The target was a DUF3052 domain-containing protein from Actinomycetes.

Target sequence: MSSTAGGGSTQTGSVTGPAERLGFKPGMVIQELGWDNDTDDGLRVAIEDAIDADMVDGDYGNVVDAVLLWWRKEDGDLVDGLVDSLTDLVGGGVIWLLTPKIGRPNAVDAADVAEAAPVAGLAQTTTAGVSKDWAATRLVAPKTPA

Starting minibinder sequence: PTIRDALEEIYRKLMEAAEGEEREVIRQAKAEFEREYPELARKEATEENIKKFMRYFGKVARRFYKANGLDLLDFKARLKEFVEEWKRKNQ

Predicted structure:
């Protein structure tokens, strides 16, 4: 059936892609840590399309605007992972922590994230619905040291 | 076996499943992977090296798939399937 140019109806839908919900925009340098075969390829493709570049890995060796950290319970101490993620991150930058959802293997409880973030010196601000299998939690690094 | 051994068998499976212009795109991706990652191609096909293979071959393929408007997610799903088949055969 044909597409019809519909007049008069207000459509308030905006493009709310998963990368937009993470705040990723063209020109940002995003460091991806903890990639493995279990990561969400749909989300990864969406992010790289949104920033119009490949995400960089842990060997990048330069300042990054944000970190995308994939972390499973078996990956070890979450505080250590978060502290390591700060290495290249700009002051005031964002870590988006991706953890397997409850009911999935290696799930990380939201309570454990909430406990680990302040120990790593990070402020948890919000979450985002961007993946079927991975919970996304936004953690903000402090600006330049006092 | 080496990562090159795995790549050759997986490539044949990908080409059998592909149709039309996707076949040329896969051929280009394989050639470019071999040019960019010759050291990885010579390594033993351990679990660790197979993961690196999947990540880097997928990354190379993204460039060609995006340039040609083809479905990268479908390709990645097939790649995972054929890698798992190869691993089962080569234990």
């Amino acid at each position: 059936m044909s597409s019809t140019a519909g007049g008069g109806s207000t459509q308030t839908g905006s493009v709310t892609g998963p990368a937009e919900r993470l705040g990723f925009k063209p020109g940002m340098v995003i460091q991806e840590l903890g990639w493995d075969n279990d990561t969400d390829d749909g989300l990864r493709v969406a992010i790289e399309d949104a920033i119009d570049a490949d995400m960089v890995d842990g060997d990048y060796g330069n300042v990054v605007d944000a970190v995308l950290l994939w972390w499973r319970k078996e990956d070890g101490d979450l505080v250590d992972g978060l502290v390591d993620s700060l290495t290249d991150l700009v002051g005031g930058g964002v870590i988006w922590l991706l953890t397997p959802k409850i009911g999935r293997p290696n799930a990380v409880d939201a309570a454990d994230v909430a406990e680990a973030a302040p120990v790593a010196g990070l402020a948890q601000t919000t979450t985002a619905g961007v993946s079927k299998d991975w919970a996304a939690t936004r953690l903000v690094a402090p600006k330049t040291p006092a | 076996p080496t990562i090159r051994d795995a790549l050759e068998e997986i490539y044949r499976k990908l080409m059998e499943a592909a149709e039309g212009e996707e076949r040329e795109v896969i051929r280009q991706a394989k050639a470019e992977f071999e040019r960019e990652y010759p050291e990885l191609a010579r390594k033993e096909a351990t679990e660790e090296n197979i993961k690196k293979f999947m990540r880097y071959f997928g990354k190379v393929a993204r460039r060609f798939y995006k340039a040609n408007g083809l479905d990268l997610l479908d390709f990645k799903a097939r790649l995972k399937e054929f890698v798992e088949e190869w691993k089962r055969k080569n234990q």

All structures and changes in binding described here were predicted by computation, not measured.

The first mutation, R55E, was made in the starting design, which served as the template (the best design so far). In binder helix 4, R55 formed a salt bridge with target E32 and lay against W35, close to the target's like-charged R44. The R55E variant was predicted to bind less strongly. It could not be placed reliably on the target, but repulsion between the glutamate and E32 was a plausible cause.

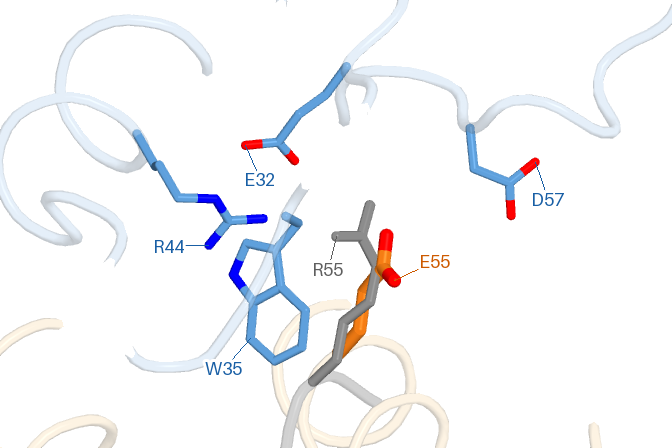
R55E, with the old side chain in gray, the new one in orange, and target E32, W35, R44 and D57 in blue. Dashes in these pictures mark polar contacts in a single prediction; the description keeps to bonds found in a majority of the models.

M54H replaced a helix 4 methionine that rested on target N37. It improved predicted binding and became the template. The histidine lay against target W35, which binder K51 now touched too, while binder R55 gained contact with target D57 and a hydrogen bond to the E32 backbone. The benefit may have come from better seating of this whole stretch of helix.

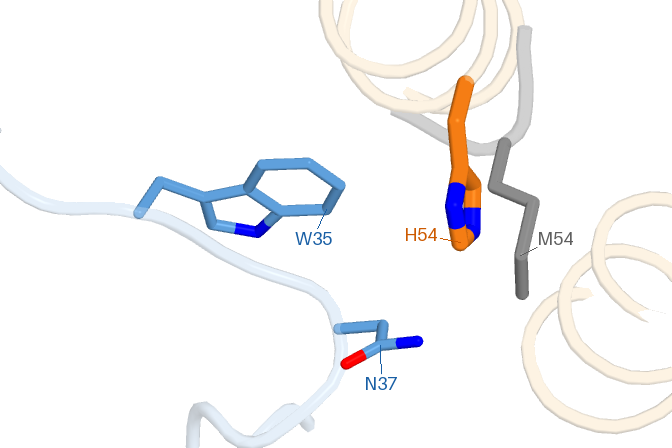
M54H beside target W35 and N37.

R62H changed a helix 4 arginine that formed salt bridges with target E48, D49 and D54, and also lay along E48 and hydrogen-bonded to its backbone. In the modelled complex, this was a strongly affinity-reducing change. No dependable binding position emerged; a short, mostly neutral histidine presumably could not span the acidic cluster.

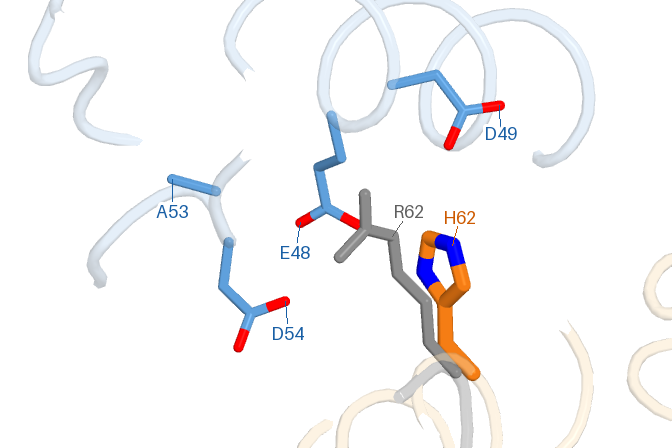
R62H with target E48, D49, A53 and D54.

R55S shortened the side chain that paired with target E32, bonded to its backbone and touched W35 and D57. The variant was predicted to bind far less strongly. Its placement was uncertain, but serine was likely too small to cover W35 or reach E32.

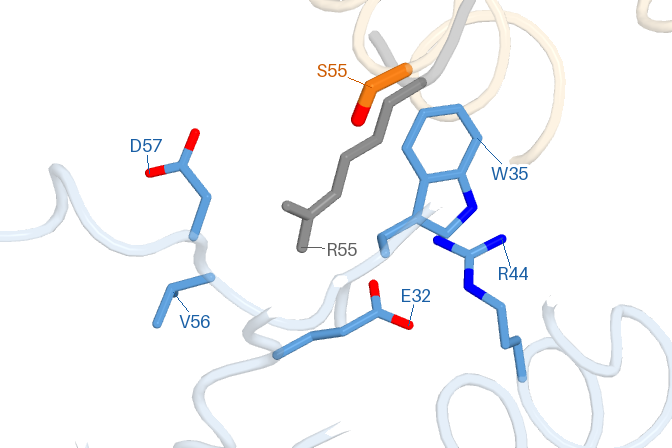
R55S with target E32, W35, R44 and D57.

H54K and K66Y were made together in helix 4, where H54 touched target W35 and K66 formed salt bridges with target D49 and D52. The pair greatly weakened predicted binding and left no trustworthy model of the complex. Losing either the ring contact or the salt bridges could have been responsible.

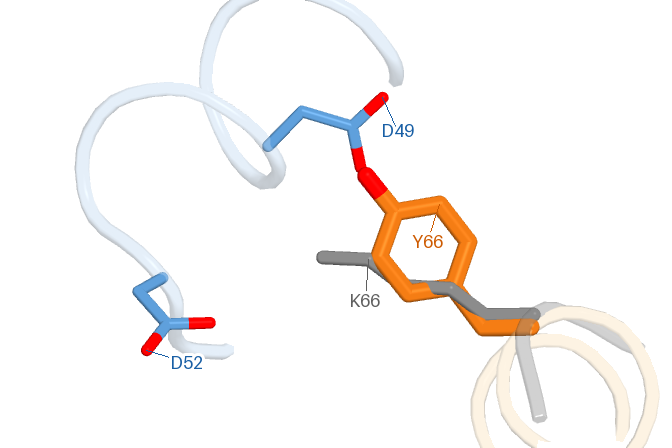
K66Y near target D49 and D52, with the variant laid onto the template's pose.

In binder helix 5, K80A trimmed a lysine that lay against target N37 and hydrogen-bonded to its backbone. The change was computed to reduce affinity sharply. The complex could not be modelled with confidence, though alanine would be expected to give up the hold on N37 and offer nothing in return.

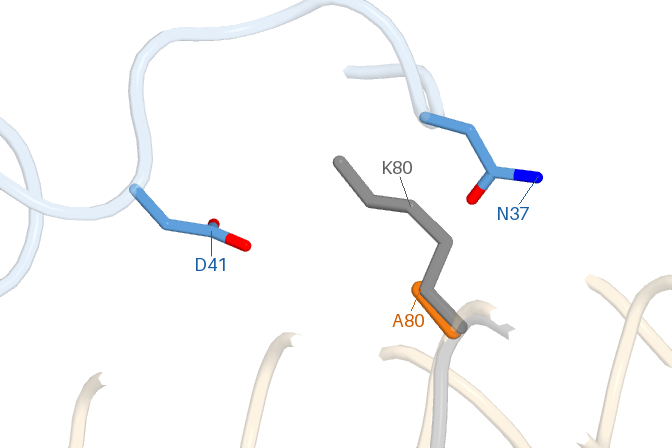
K80A beside target N37 and D41.

R62Q put a neutral amide in place of the arginine bridging target E48, D49 and D54. This variant was predicted to bind much less strongly. As with histidine, no reliable arrangement was found, suggesting that a polar group alone could not replace arginine's charge and reach.

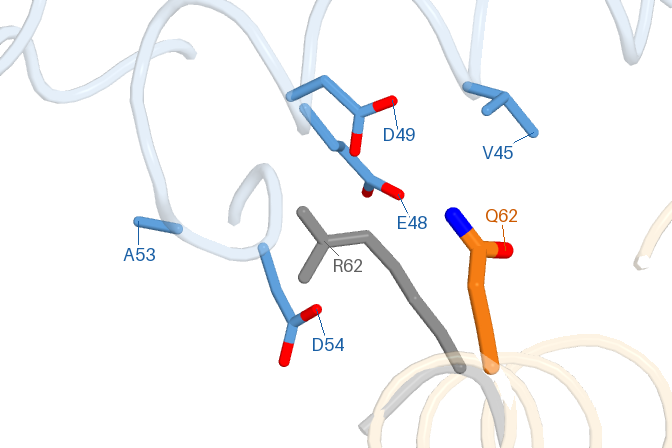
R62Q laid onto the template's pose, with target V45, E48, D49 and D54.

R55Y exchanged the arginine that contacted target E32, W35 and D57, near R44, for an aromatic residue. It greatly improved predicted binding and joined M54H in the template. The tyrosine hydrogen-bonded to E32 and lay against W35. It apparently kept both partners, as glutamate and serine may have failed to do, while removing a positive charge from beside target R44.

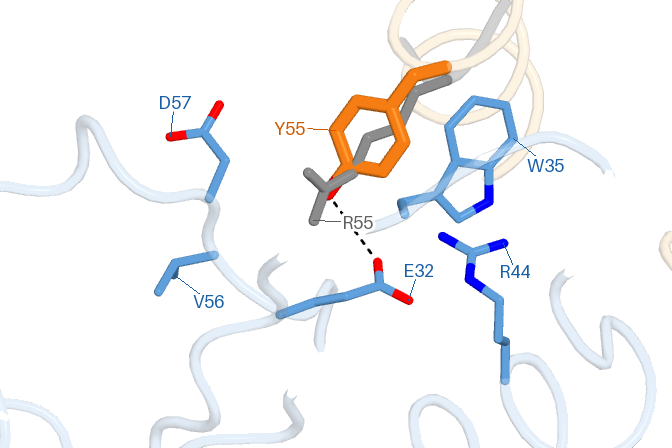
R55Y among target E32, W35, R44 and D57.

K51E reversed the charge of a helix 4 lysine that touched target W35 and D36 and formed a salt bridge with the latter. For the modelled complex, it was a strongly affinity-reducing change. The glutamate lost those contacts and sat near D36, so an attraction had likely become a repulsion.

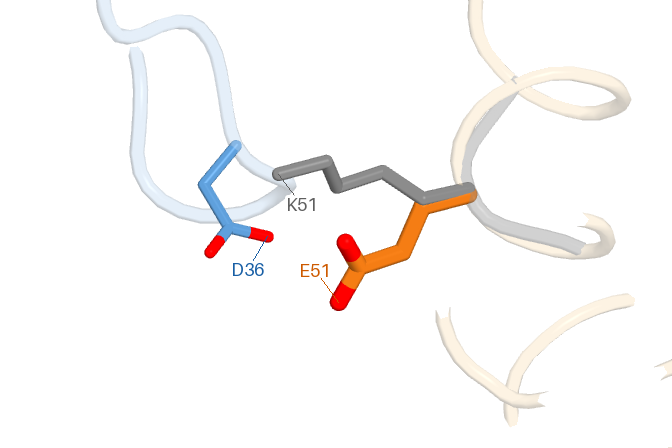
K51E near target D36, with the old binder laid onto the new pose.

K80M and E84A altered two helix 5 residues that hydrogen-bonded to target N37, the lysine through the target's backbone. The double variant was computed to bind far less strongly. Methionine still touched N37, but alanine made no lasting contact. The loss of both hydrogen bonds was a likely cause, although the share of each mutation was unresolved.

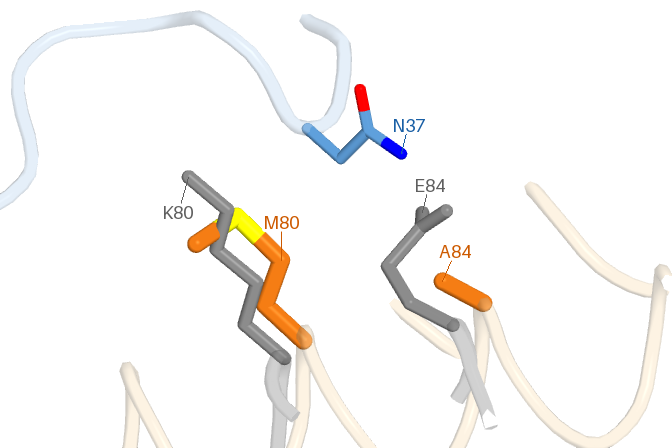
K80M and E84A around target N37.

L72I and K76L were also paired in helix 5. L72 touched target V45, and K76 lay over target D41 and V45, near R44. Together they improved predicted binding, and both entered the template. I72 kept the V45 contact, and L76 rested on D41. Relief of repulsion from R44 was a reasonable explanation, but neither mutation was tested alone.

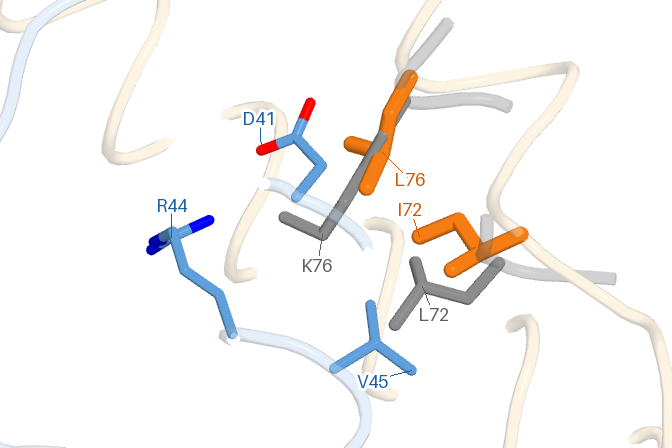
L72I and K76L with target D41, R44 and V45.

L73Y enlarged a helix 5 leucine that nestled against D41, G42 and V45 on the target's helix. This was predicted to be a heavily affinity-reducing change. Of those partners the tyrosine retained only G42, while binder Y55 gained packing against target E32. The ring probably fitted the shallow surface at the glycine less well than leucine did.

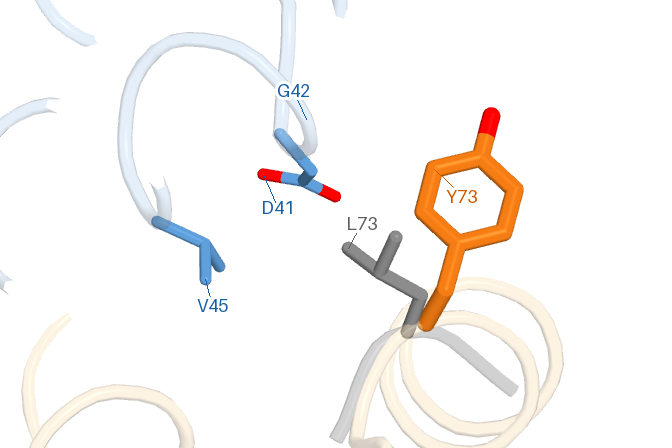
L73Y against target D41, G42 and V45.

R62W and K80H replaced both the arginine paired with target E48, D49 and D54 and the lysine bonded to the backbone of target N37. The variant was predicted to bind less strongly. Tryptophan lay across target R44, V45 and E48, and histidine hydrogen-bonded to target D41. Elsewhere, binder R63 and K66 lost salt bridges to target D54 and D52, respectively, and binder I72 left V45. The new contacts seemed to repay only part of what was lost.

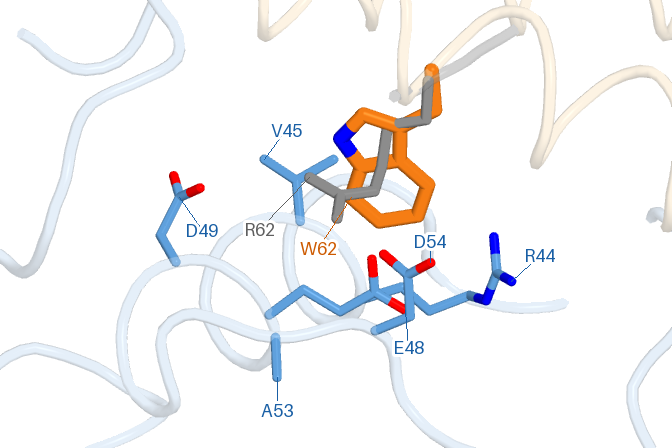
R62W with target R44, V45, E48, D49 and D54.

E84Q neutralized the helix 5 glutamate that hydrogen-bonded to target N37. It had essentially no effect on predicted binding, and the template kept E84. Glutamine only grazed N37, which suggested that this hydrogen bond contributed little.

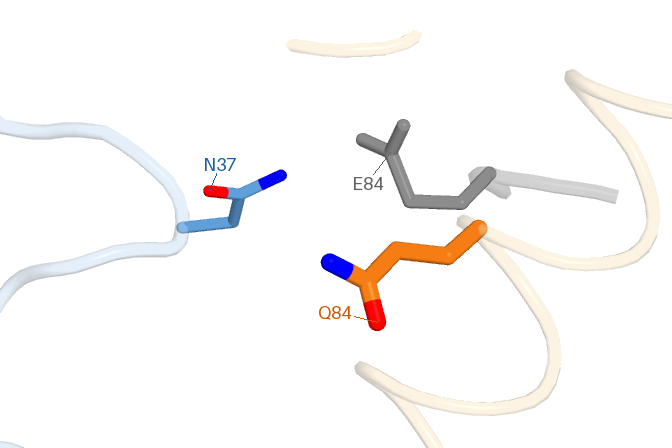
E84Q beside target N37.

H54Y and L76R changed the histidine touching target W35 and N37 and the leucine resting on target D41. The combination was computed to lower affinity substantially. Tyrosine kept only W35, arginine formed a salt bridge with D41 but approached target R44, and binder K66 gained packing against target D49. Renewed repulsion from R44, the lost N37 contact, or both may have outweighed the gains.

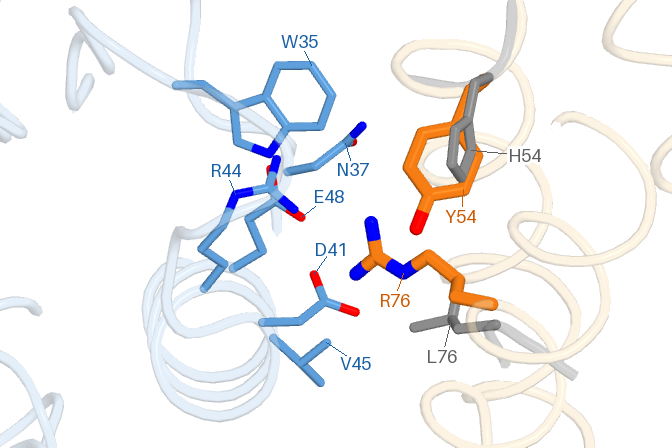
H54Y and L76R near target W35, N37, D41 and R44, with the old binder laid onto the new pose.

L73E introduced an acid where leucine covered target D41, G42 and V45. The L73E variant was predicted to bind far less strongly. Glutamate found no stable partner, and binder H54, R62 and I72 lost their respective contacts with target N37, D54 and V45, although binder Y55 gained packing against target E32. A charge facing D41 likely spoiled the local fit and loosened the wider interface.

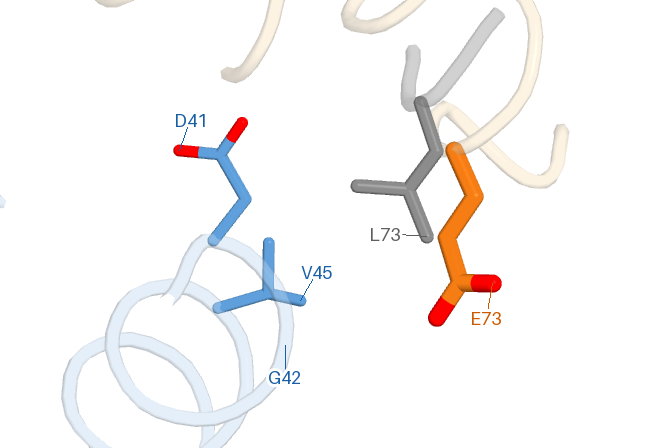
L73E with target D41, G42 and V45.

H54R and K80D replaced the histidine on target W35 and N37 and the lysine bonded to the N37 backbone. The pair left predicted binding about the same and was not carried forward. Arginine touched W35 and formed a salt bridge with target D41, near R44, while aspartate sat close to the like-charged D41. Binder Y55 and R62 added packing against target E32 and V45, respectively, and binder K66 bonded to the target's D49 backbone. These gains may have offset the loss of the lysine.

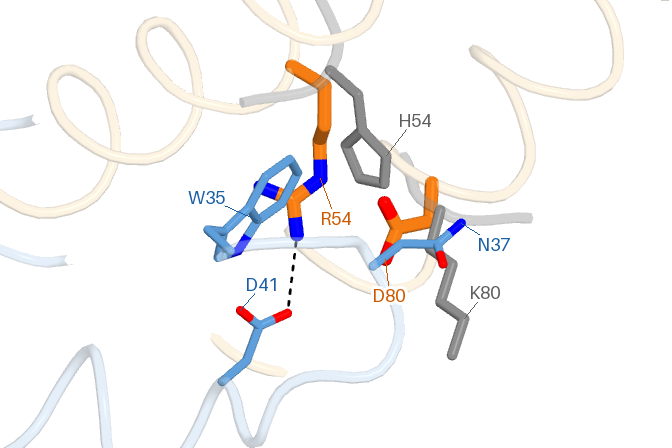
H54R and K80D with target W35, N37 and D41.

R63H changed a helix 4 arginine that formed a salt bridge with target D54. In the modelled complex it was roughly affinity-neutral, and the template kept R63. Histidine lay against D54 and hydrogen-bonded to it, apparently an even trade.

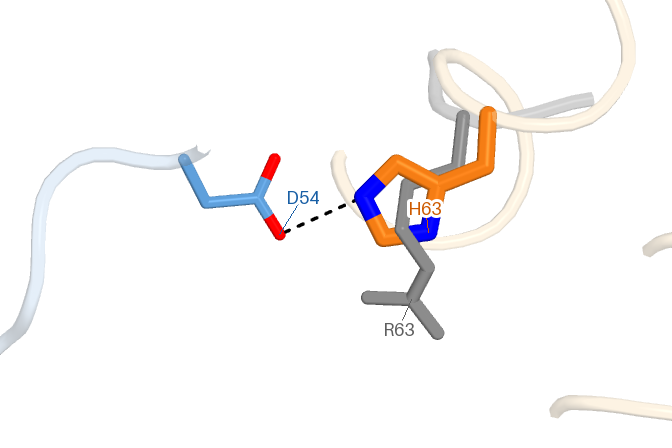
R63H beside target D54.

The best design carried M54H, R55Y, L72I and K76L. Its complex was modelled with confidence, and it was predicted to bind far more strongly than the starting design.

Final sequence: PTIRDALEEIYRKLMEAAEGEEREVIRQAKAEFEREYPELARKEATEENIKKFHYYFGKVARRFYKANGLDILDFLARLKEFVEEWKRKNQ

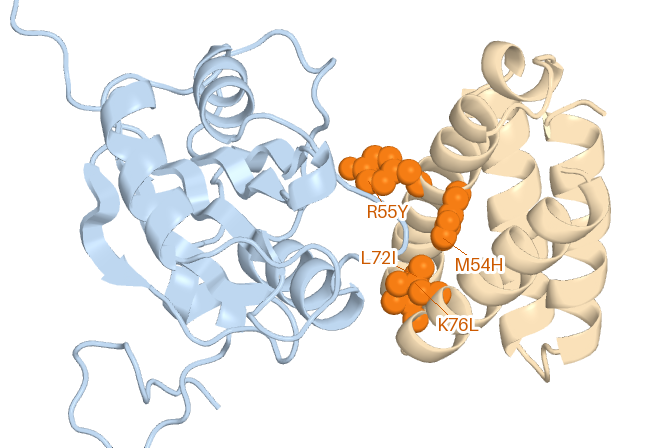
The final complex, with the target in pale blue, the binder in pale orange and the side chains that differ from the start as orange spheres.

Overall, the predictions favored positive charge on helix 4 where it met the target's acids: lysine at binder position 51 for D36, and arginine at 62 for E48, D49 and D54. Binder K66 paired with target D49 and D52 but was never changed alone. Around target W35, they favored histidine at binder position 54 and especially tyrosine at 55, which also reached target E32.

On helix 5, the preferred surface was aliphatic, with leucine at 73 and the I72 and L76 pair covering the target's D41, G42 and V45. Lysine at binder position 80 held the target's N37 backbone and was replaced without predicted cost only alongside H54R. Binder positions 63 and 84 tolerated histidine and glutamine, respectively. The predictions argued against acids at binder positions 51, 55 and 73, very small side chains at 55 and 80, a bulky ring at 73 and neutral replacements at 62. Although the site was largely acidic, they also suggested caution with positive charge near target R44.